Fitting a minibinder to a GSKIP domain

How can a small helical protein cover a strip of leucines and phenylalanine while also satisfying the charged side chains along its edges? That is the problem posed by this site on a GSKIP domain-containing protein from Apocrita. All structures and outcomes here are computed, and none comes from a binding experiment.

The target sequence is MYGNRERILDAEQWKVEAQAIIDDVKSHVHDIAISEKLQSTNSSIYLNLTTLEHLRLTIQISADGFRIIGNQHDTVTDANVAETFETPYSLLDFISPQYRQSFSSALTAKLNKLEQKQ

The starting binder, 82 residues long, is MSRRFYYRLKGEEEVKEYAKLAKEILEEEFGVKVNYDKPDEREEAFLEALDLMLKFNYKYKDDPEAFVEFVRSIIEVVREQN

The predicted pose of the binder on its target:
Amino acid sequence: MYGNRERILDAEQWKVEAQAIIDDVKSHVHDIAISEKLQSTNSSIYLNLTTLEHLRLTIQISADGFRIIGNQHDTVTDANVAETFETPYSLLDFISPQYRQSFSSALTAKLNKLEQKQ
Amino acid sequence: MSRRFYYRLKGEEEVKEYAKLAKEILEEEFGVKVNYDKPDEREEAFLEALDLMLKFNYKYKDDPEAFVEFVRSIIEVVREQN
């Protein structure tokens, strides 16, 4: 791990990174998985996201961040107009009100556990 | 910021700063001293809350005072519910 230095990932390393993201957010979405049809490259990988609202999207992950690149699974549209998010959390926060609720509920639950011992 | 996200990527020093700020606030507010080697159930809840709070740090990039206000406001909300 190279700290503050941007590093070049290969296609296999993108899969490792994408899986870590999936594990991190999977309990706050309906489904999220690496696309089997849109192949990863040395520069990018694609996720098929289904939000708690049942919105189905294709997410591109690259050195530039996270982009909503398709309005269905396994779909690429005109990437030049796609908004880029710096984190998966900001993307989900923007597109999924139920993600916001699910995430906030998880945080509140952990803090309630701490409060009960005071 | 295309680095390996908030927790493993560029900005590790910034995340450590925010982690320290949030940790100090949580320890102060809840009287918890965390055993990182073998945390008990309450200490695990502390660490999980800290991790969740750090996932919000993207909203407070380069503004640690605003992050502190966020952390304190969430604690206040929890206390109003109890």

Binder helices 3 and 4 cover the target's F103, L107, L111 and L114, while helix 1 reaches its E17, I21 and F66. Each trial is compared with the reference, the best design so far. Substitutions are always in the binder.

What does A49G/M53S do, given that both old helix 3 residues rest on the target's L111, and M53 also on L107? The variant is predicted to bind far worse. No reliable binding arrangement emerges. Both substitutions remove nonpolar surface, and glycine can loosen a helix, so either could be responsible.

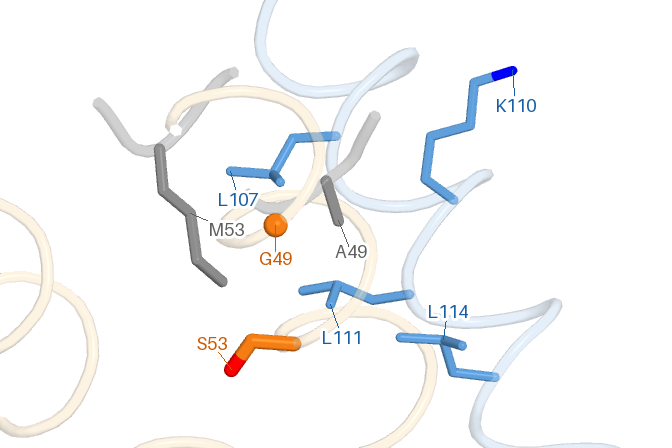
A49G/M53S is overlaid on the earlier pose near target L107 and L111, with old side chains gray, new ones orange and target residues blue. These views use one predicted model apiece and draw its polar contacts as dashes; a bond that most other predictions lack is treated as absent in the text.

Can E14R/V77I matter when neither old residue, in helices 2 and 4, steadily touches the target? The modelled interaction gets stronger, and this becomes the reference. The binder shifts position, but neither new residue makes a lasting contact, so the contacts leave the gain unexplained.

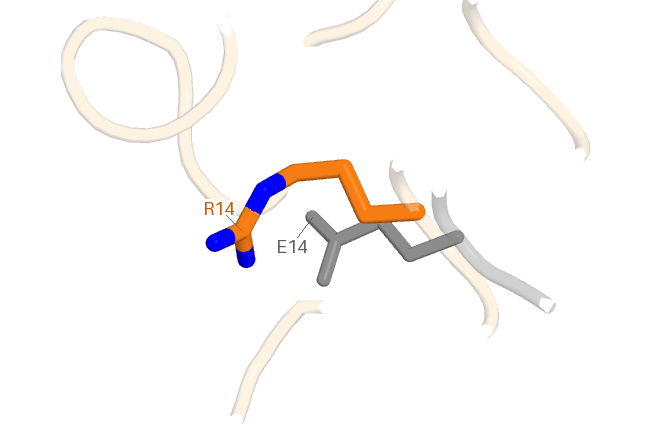
E14R is shown with the old binder overlaid on the new pose and no target residue close enough to draw.

In helix 2, L26 grazes the target's L111 and L114, while E48 in helix 3 lies against its K110 and forms a salt bridge. What follows from L26W/E48V? The pair is expected to hurt greatly. The model finds no convincing complex. Valine cannot pair with lysine and tryptophan may crowd the helices, but these effects cannot be separated.

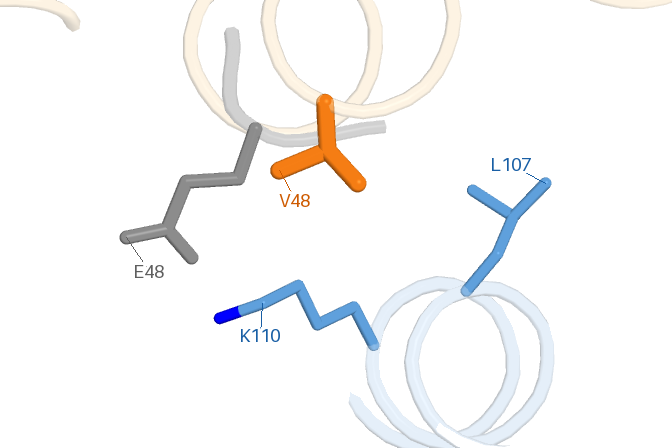
E48V is shown beside target L107 and K110.

How does I75V fare, trimming a helix 4 residue that only brushes the target's L111? It is predicted to bind worse. V75 loses that touch, although binder Y7 and K10 gain contacts with target Y89 and A63. The missing methyl group may have supported packing near L111.

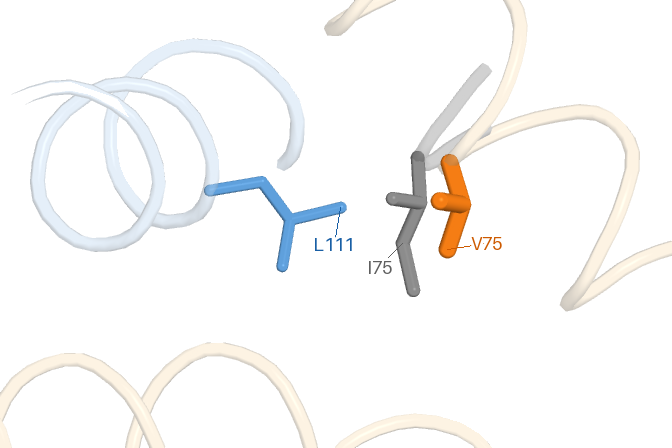
I75V is shown beside target L111.

What about S2H/M53L, where S2, near the binder's start, hydrogen-bonds to target D24 and M53 spans L107 and L111? Predicted binding is about the same, and the reference stays. H2 loses the hydrogen bond and L53 reaches only L107. Neither lost contact seems essential in this combination.

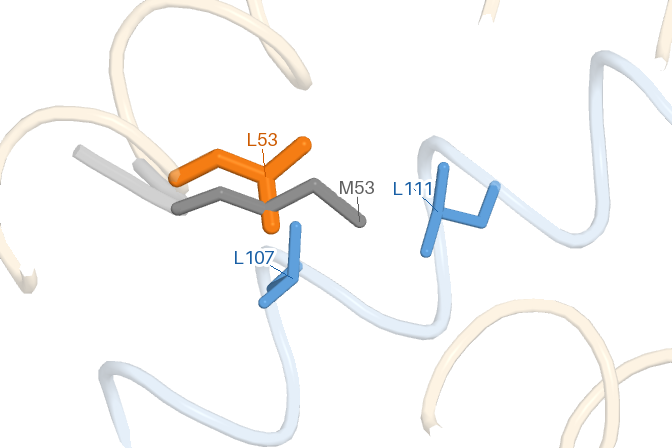
M53L is shown beside target L107 and L111.

Helix 3's K55 forms a salt bridge with the target's D24 and lies along Y89 and F103. What is the effect of K55S? It is predicted to diminish binding. Serine retains only the F103 contact. Lysine probably serves twice here, with its carbon chain against the rings and its charge at the aspartate.

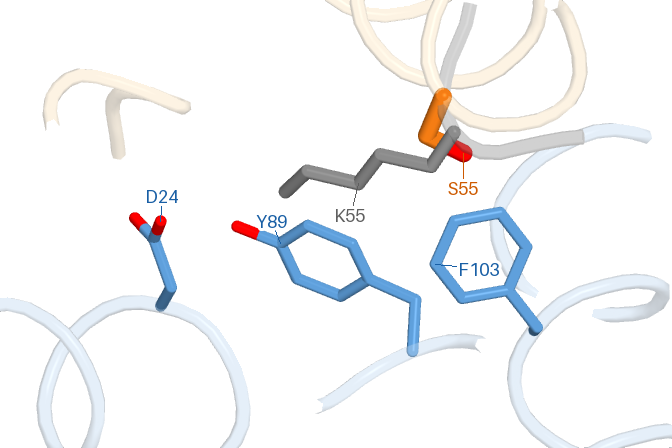
K55S is shown with target D24, Y89 and F103.

What happens with Y7N/M53V, replacing helix 1's light touch on target E86 and T87 along with the methionine on L107 and L111? The modelled interaction weakens. N7 makes no steady contact and V53 keeps only L107, while binder R42 moves from target L114 toward K117 and Q118. Leucine also lost L111 without a net penalty, so the cause may be the missing tyrosine or valine's shorter, less helix-friendly shape.

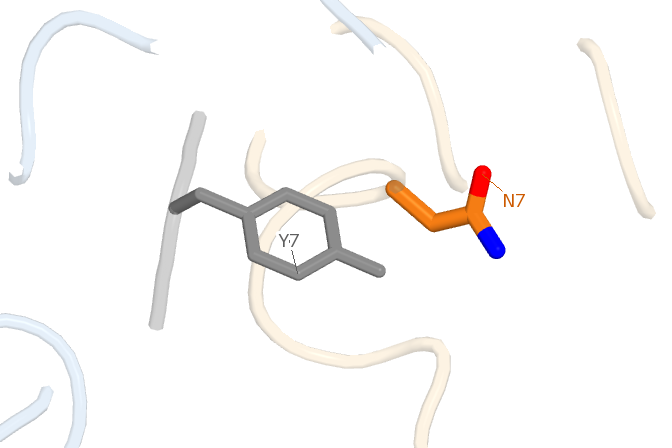
Y7N is shown with the old binder overlaid on the new pose and no target residue near enough to draw.

How does the binder take E48V/F56W/F70Y/R79Y? E48 pairs with target K110 and F56 rests on F103, while in helix 4, F70 skims L107 and R79 pairs with E115. The variant is predicted to bind much worse. It has no dependable pose. Lost charge pairing and added bulk are both plausible causes, and E48V has now appeared in two heavy losses without being tested alone.

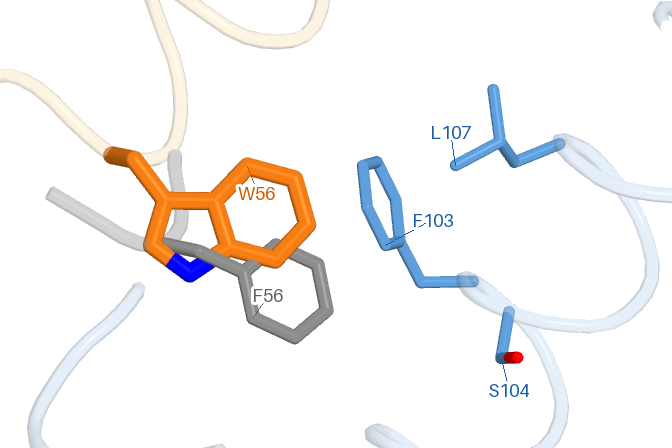
F56W is shown near target F103, S104 and L107.

What does A49F do where alanine sits against the target's L111? It is expected to hurt severely. The binder no longer settles into a credible position. This single substitution suggests that the helices approach too closely here to admit a ring.

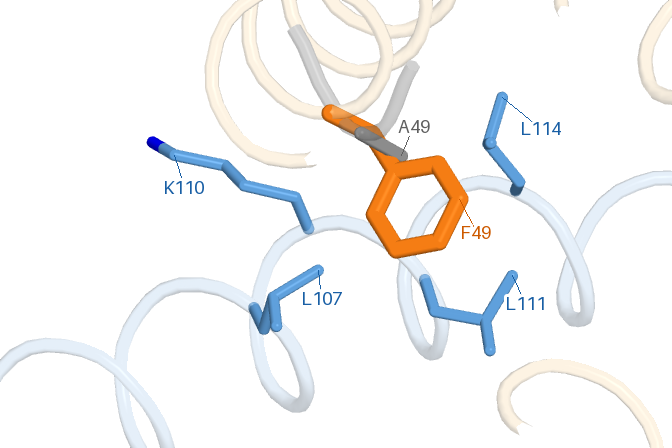
A49F is shown among target L107, K110, L111 and L114.

What comes of F56Q, which puts an amide in place of the helix 3 ring on target F103? It is predicted to boost binding greatly and becomes the reference. Q56 still lies against F103, so the contacts alone do not explain the gain. A flexible polar side chain may suit this border of the nonpolar strip better than a bulky ring.

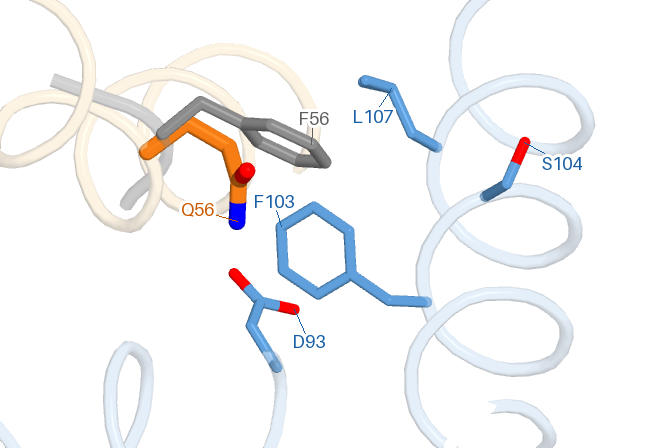
F56Q is shown with target D93, F103, S104 and L107.

Helix 3's R42 lies on the target's L114 and hydrogen-bonds to its backbone, while A49 meets L111. What does R42W/A49Y bring? The modelled interaction gets far weaker. No trustworthy complex forms. Tyrosine at 49 is the likelier cause, since phenylalanine there was enough for a similar result.

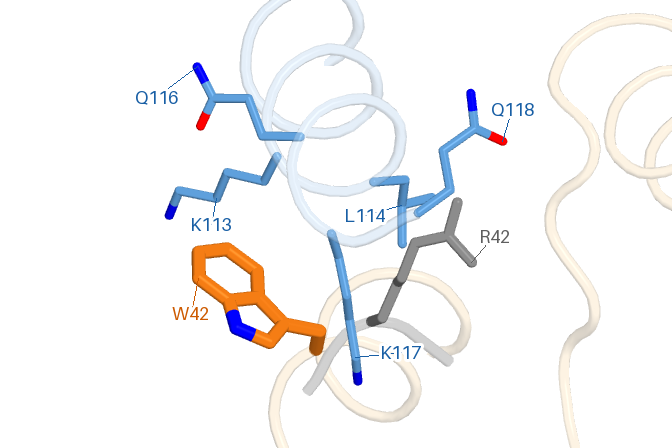
R42W is shown near target K113, L114 and K117.

What is the result of A45V/Y58E/I74Q/R79K? In helix 3, A45 touches target K113 and L114, and Y58 lies on Y89 and S90 and hydrogen-bonds to D93. In helix 4, I74 covers L107 and L111, and R79 pairs with E115. The variant is predicted to bind better, and all four substitutions enter the reference.

V45 adds a contact with K110, Q74 keeps only L107, and K79 preserves the salt bridge. E58 hydrogen-bonds to the backbone of target E86 and T87 and to S90, despite E86's like charge. Binder Y6 gains packing on I21, F66 and T87. The new hydrogen bonds and packing may outweigh the losses, but no one substitution can be credited.

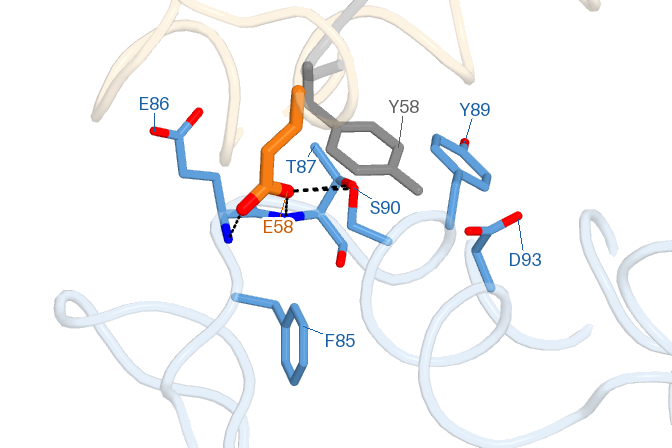
Y58E is shown with target E86, T87, Y89, S90 and D93.

What does F5H/Y7N/R42M/E58Y do? In helix 1, F5 nestles among target W14, E17, I21, I61 and F66, and Y7 rests on T87. R42 bonds to the backbone of L114 and K117, and E58 to the E86 loop. The set is expected to hurt. The pose shifts, H5 and N7 lose steady contact, M42 packs without hydrogen bonds, and Y58 returns to D93. Helix 1's loosened hold is one plausible cause among several.

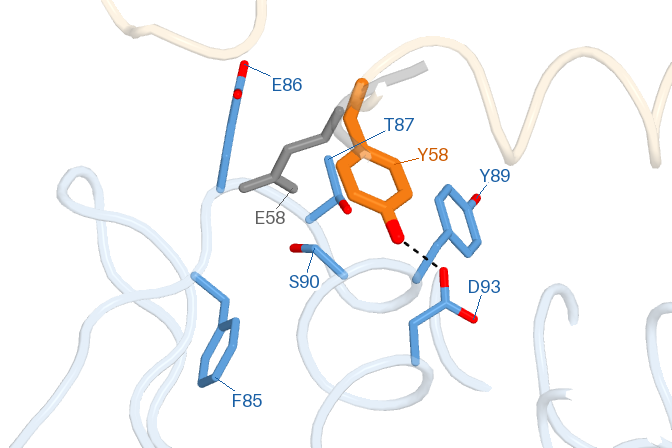
E58Y is shown with target E86, T87, Y89, S90 and D93.

How does F5L/G11K fare, changing that same nestled ring and a loop glycine with no steady target contact? It is predicted to bind worse. K11 reaches target E86, but L5 loses its contacts. As in the F5H variant, binder R4 loses its salt bridge to D24 and Y6 leaves T87 and P88. The repeated pattern suggests that phenylalanine helps seat helix 1, though neither trial isolates it.

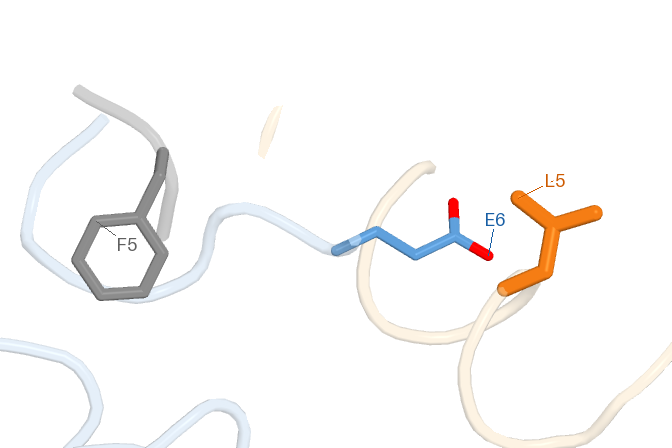
F5L is shown near target E6, with the old binder overlaid on the new pose.

What does R42W do alone, replacing the arginine that lies along target L114, K117 and Q118 and bonds to the backbone there? Predicted binding is essentially unchanged, so the reference stands. W42 still packs on L114 and K117 and hydrogen-bonds to L114's backbone, as its ring NH permits. This tolerance further implicates A49Y in the earlier pair.

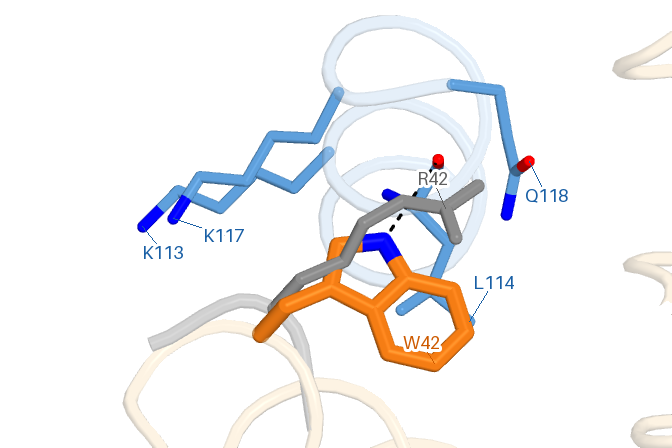
R42W is shown with target K113, L114, K117 and Q118.

What follows from Y6G/F30Q/M53R/K61G? Y6 packs among target I21, F66 and T87 to Y89, hydrogen-bonding to Y89. Helix 2's F30 covers L111, L114 and E115, M53 spans L107 and L111, and loop residue K61 pairs with E86. The set is predicted to diminish binding drastically. No well-defined complex remains. Removing two rings and a salt bridge while placing a charge against leucines offers too many causes to single one out.

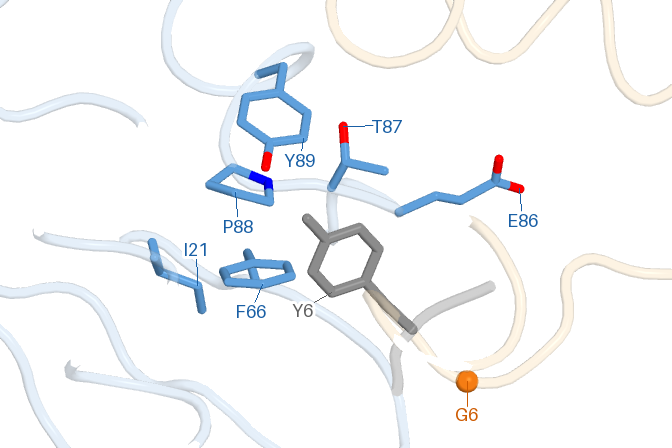
Y6G is shown with target I21, F66, T87, P88 and Y89.

The best design overall carries E14R/A45V/F56Q/Y58E/I74Q/V77I/R79K. It is predicted to bind far better than the start, with a confidently modelled interface in which R14 now pairs with target E86.

Its sequence is MSRRFYYRLKGEERVKEYAKLAKEILEEEFGVKVNYDKPDEREEVFLEALDLMLKQNEKYKDDPEAFVEFVRSQIEIVKEQN

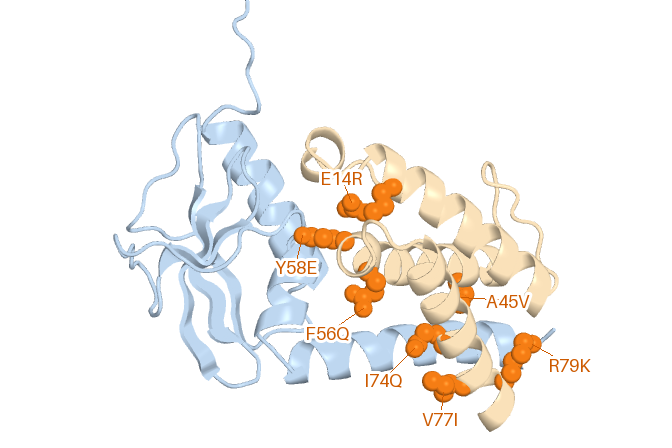
The final complex shows the target in pale blue, the binder in pale orange and side chains that differ from the start as orange spheres.

The predictions favor nonpolar cover for the target's F103 to L114 strip, supplied by binder F30, L52, V78 and methionine or perhaps leucine at 53. They favor alanine at 49, isoleucine at 75 and glutamine over phenylalanine at 56. With less certainty, they favor aromatic F5 and Y6 against the target's I21 and F66.

Around the edges, the predictions favor K55 for target D24 and, more tentatively, E48 for K110, E58 for the E86 loop and a positive residue at 79 for E115. Position 42 accepts arginine or tryptophan, both long hydrogen-bond donors. The changes to avoid are a ring at 49, shortening 55 or 75, and stripping several nonpolar contacts at once.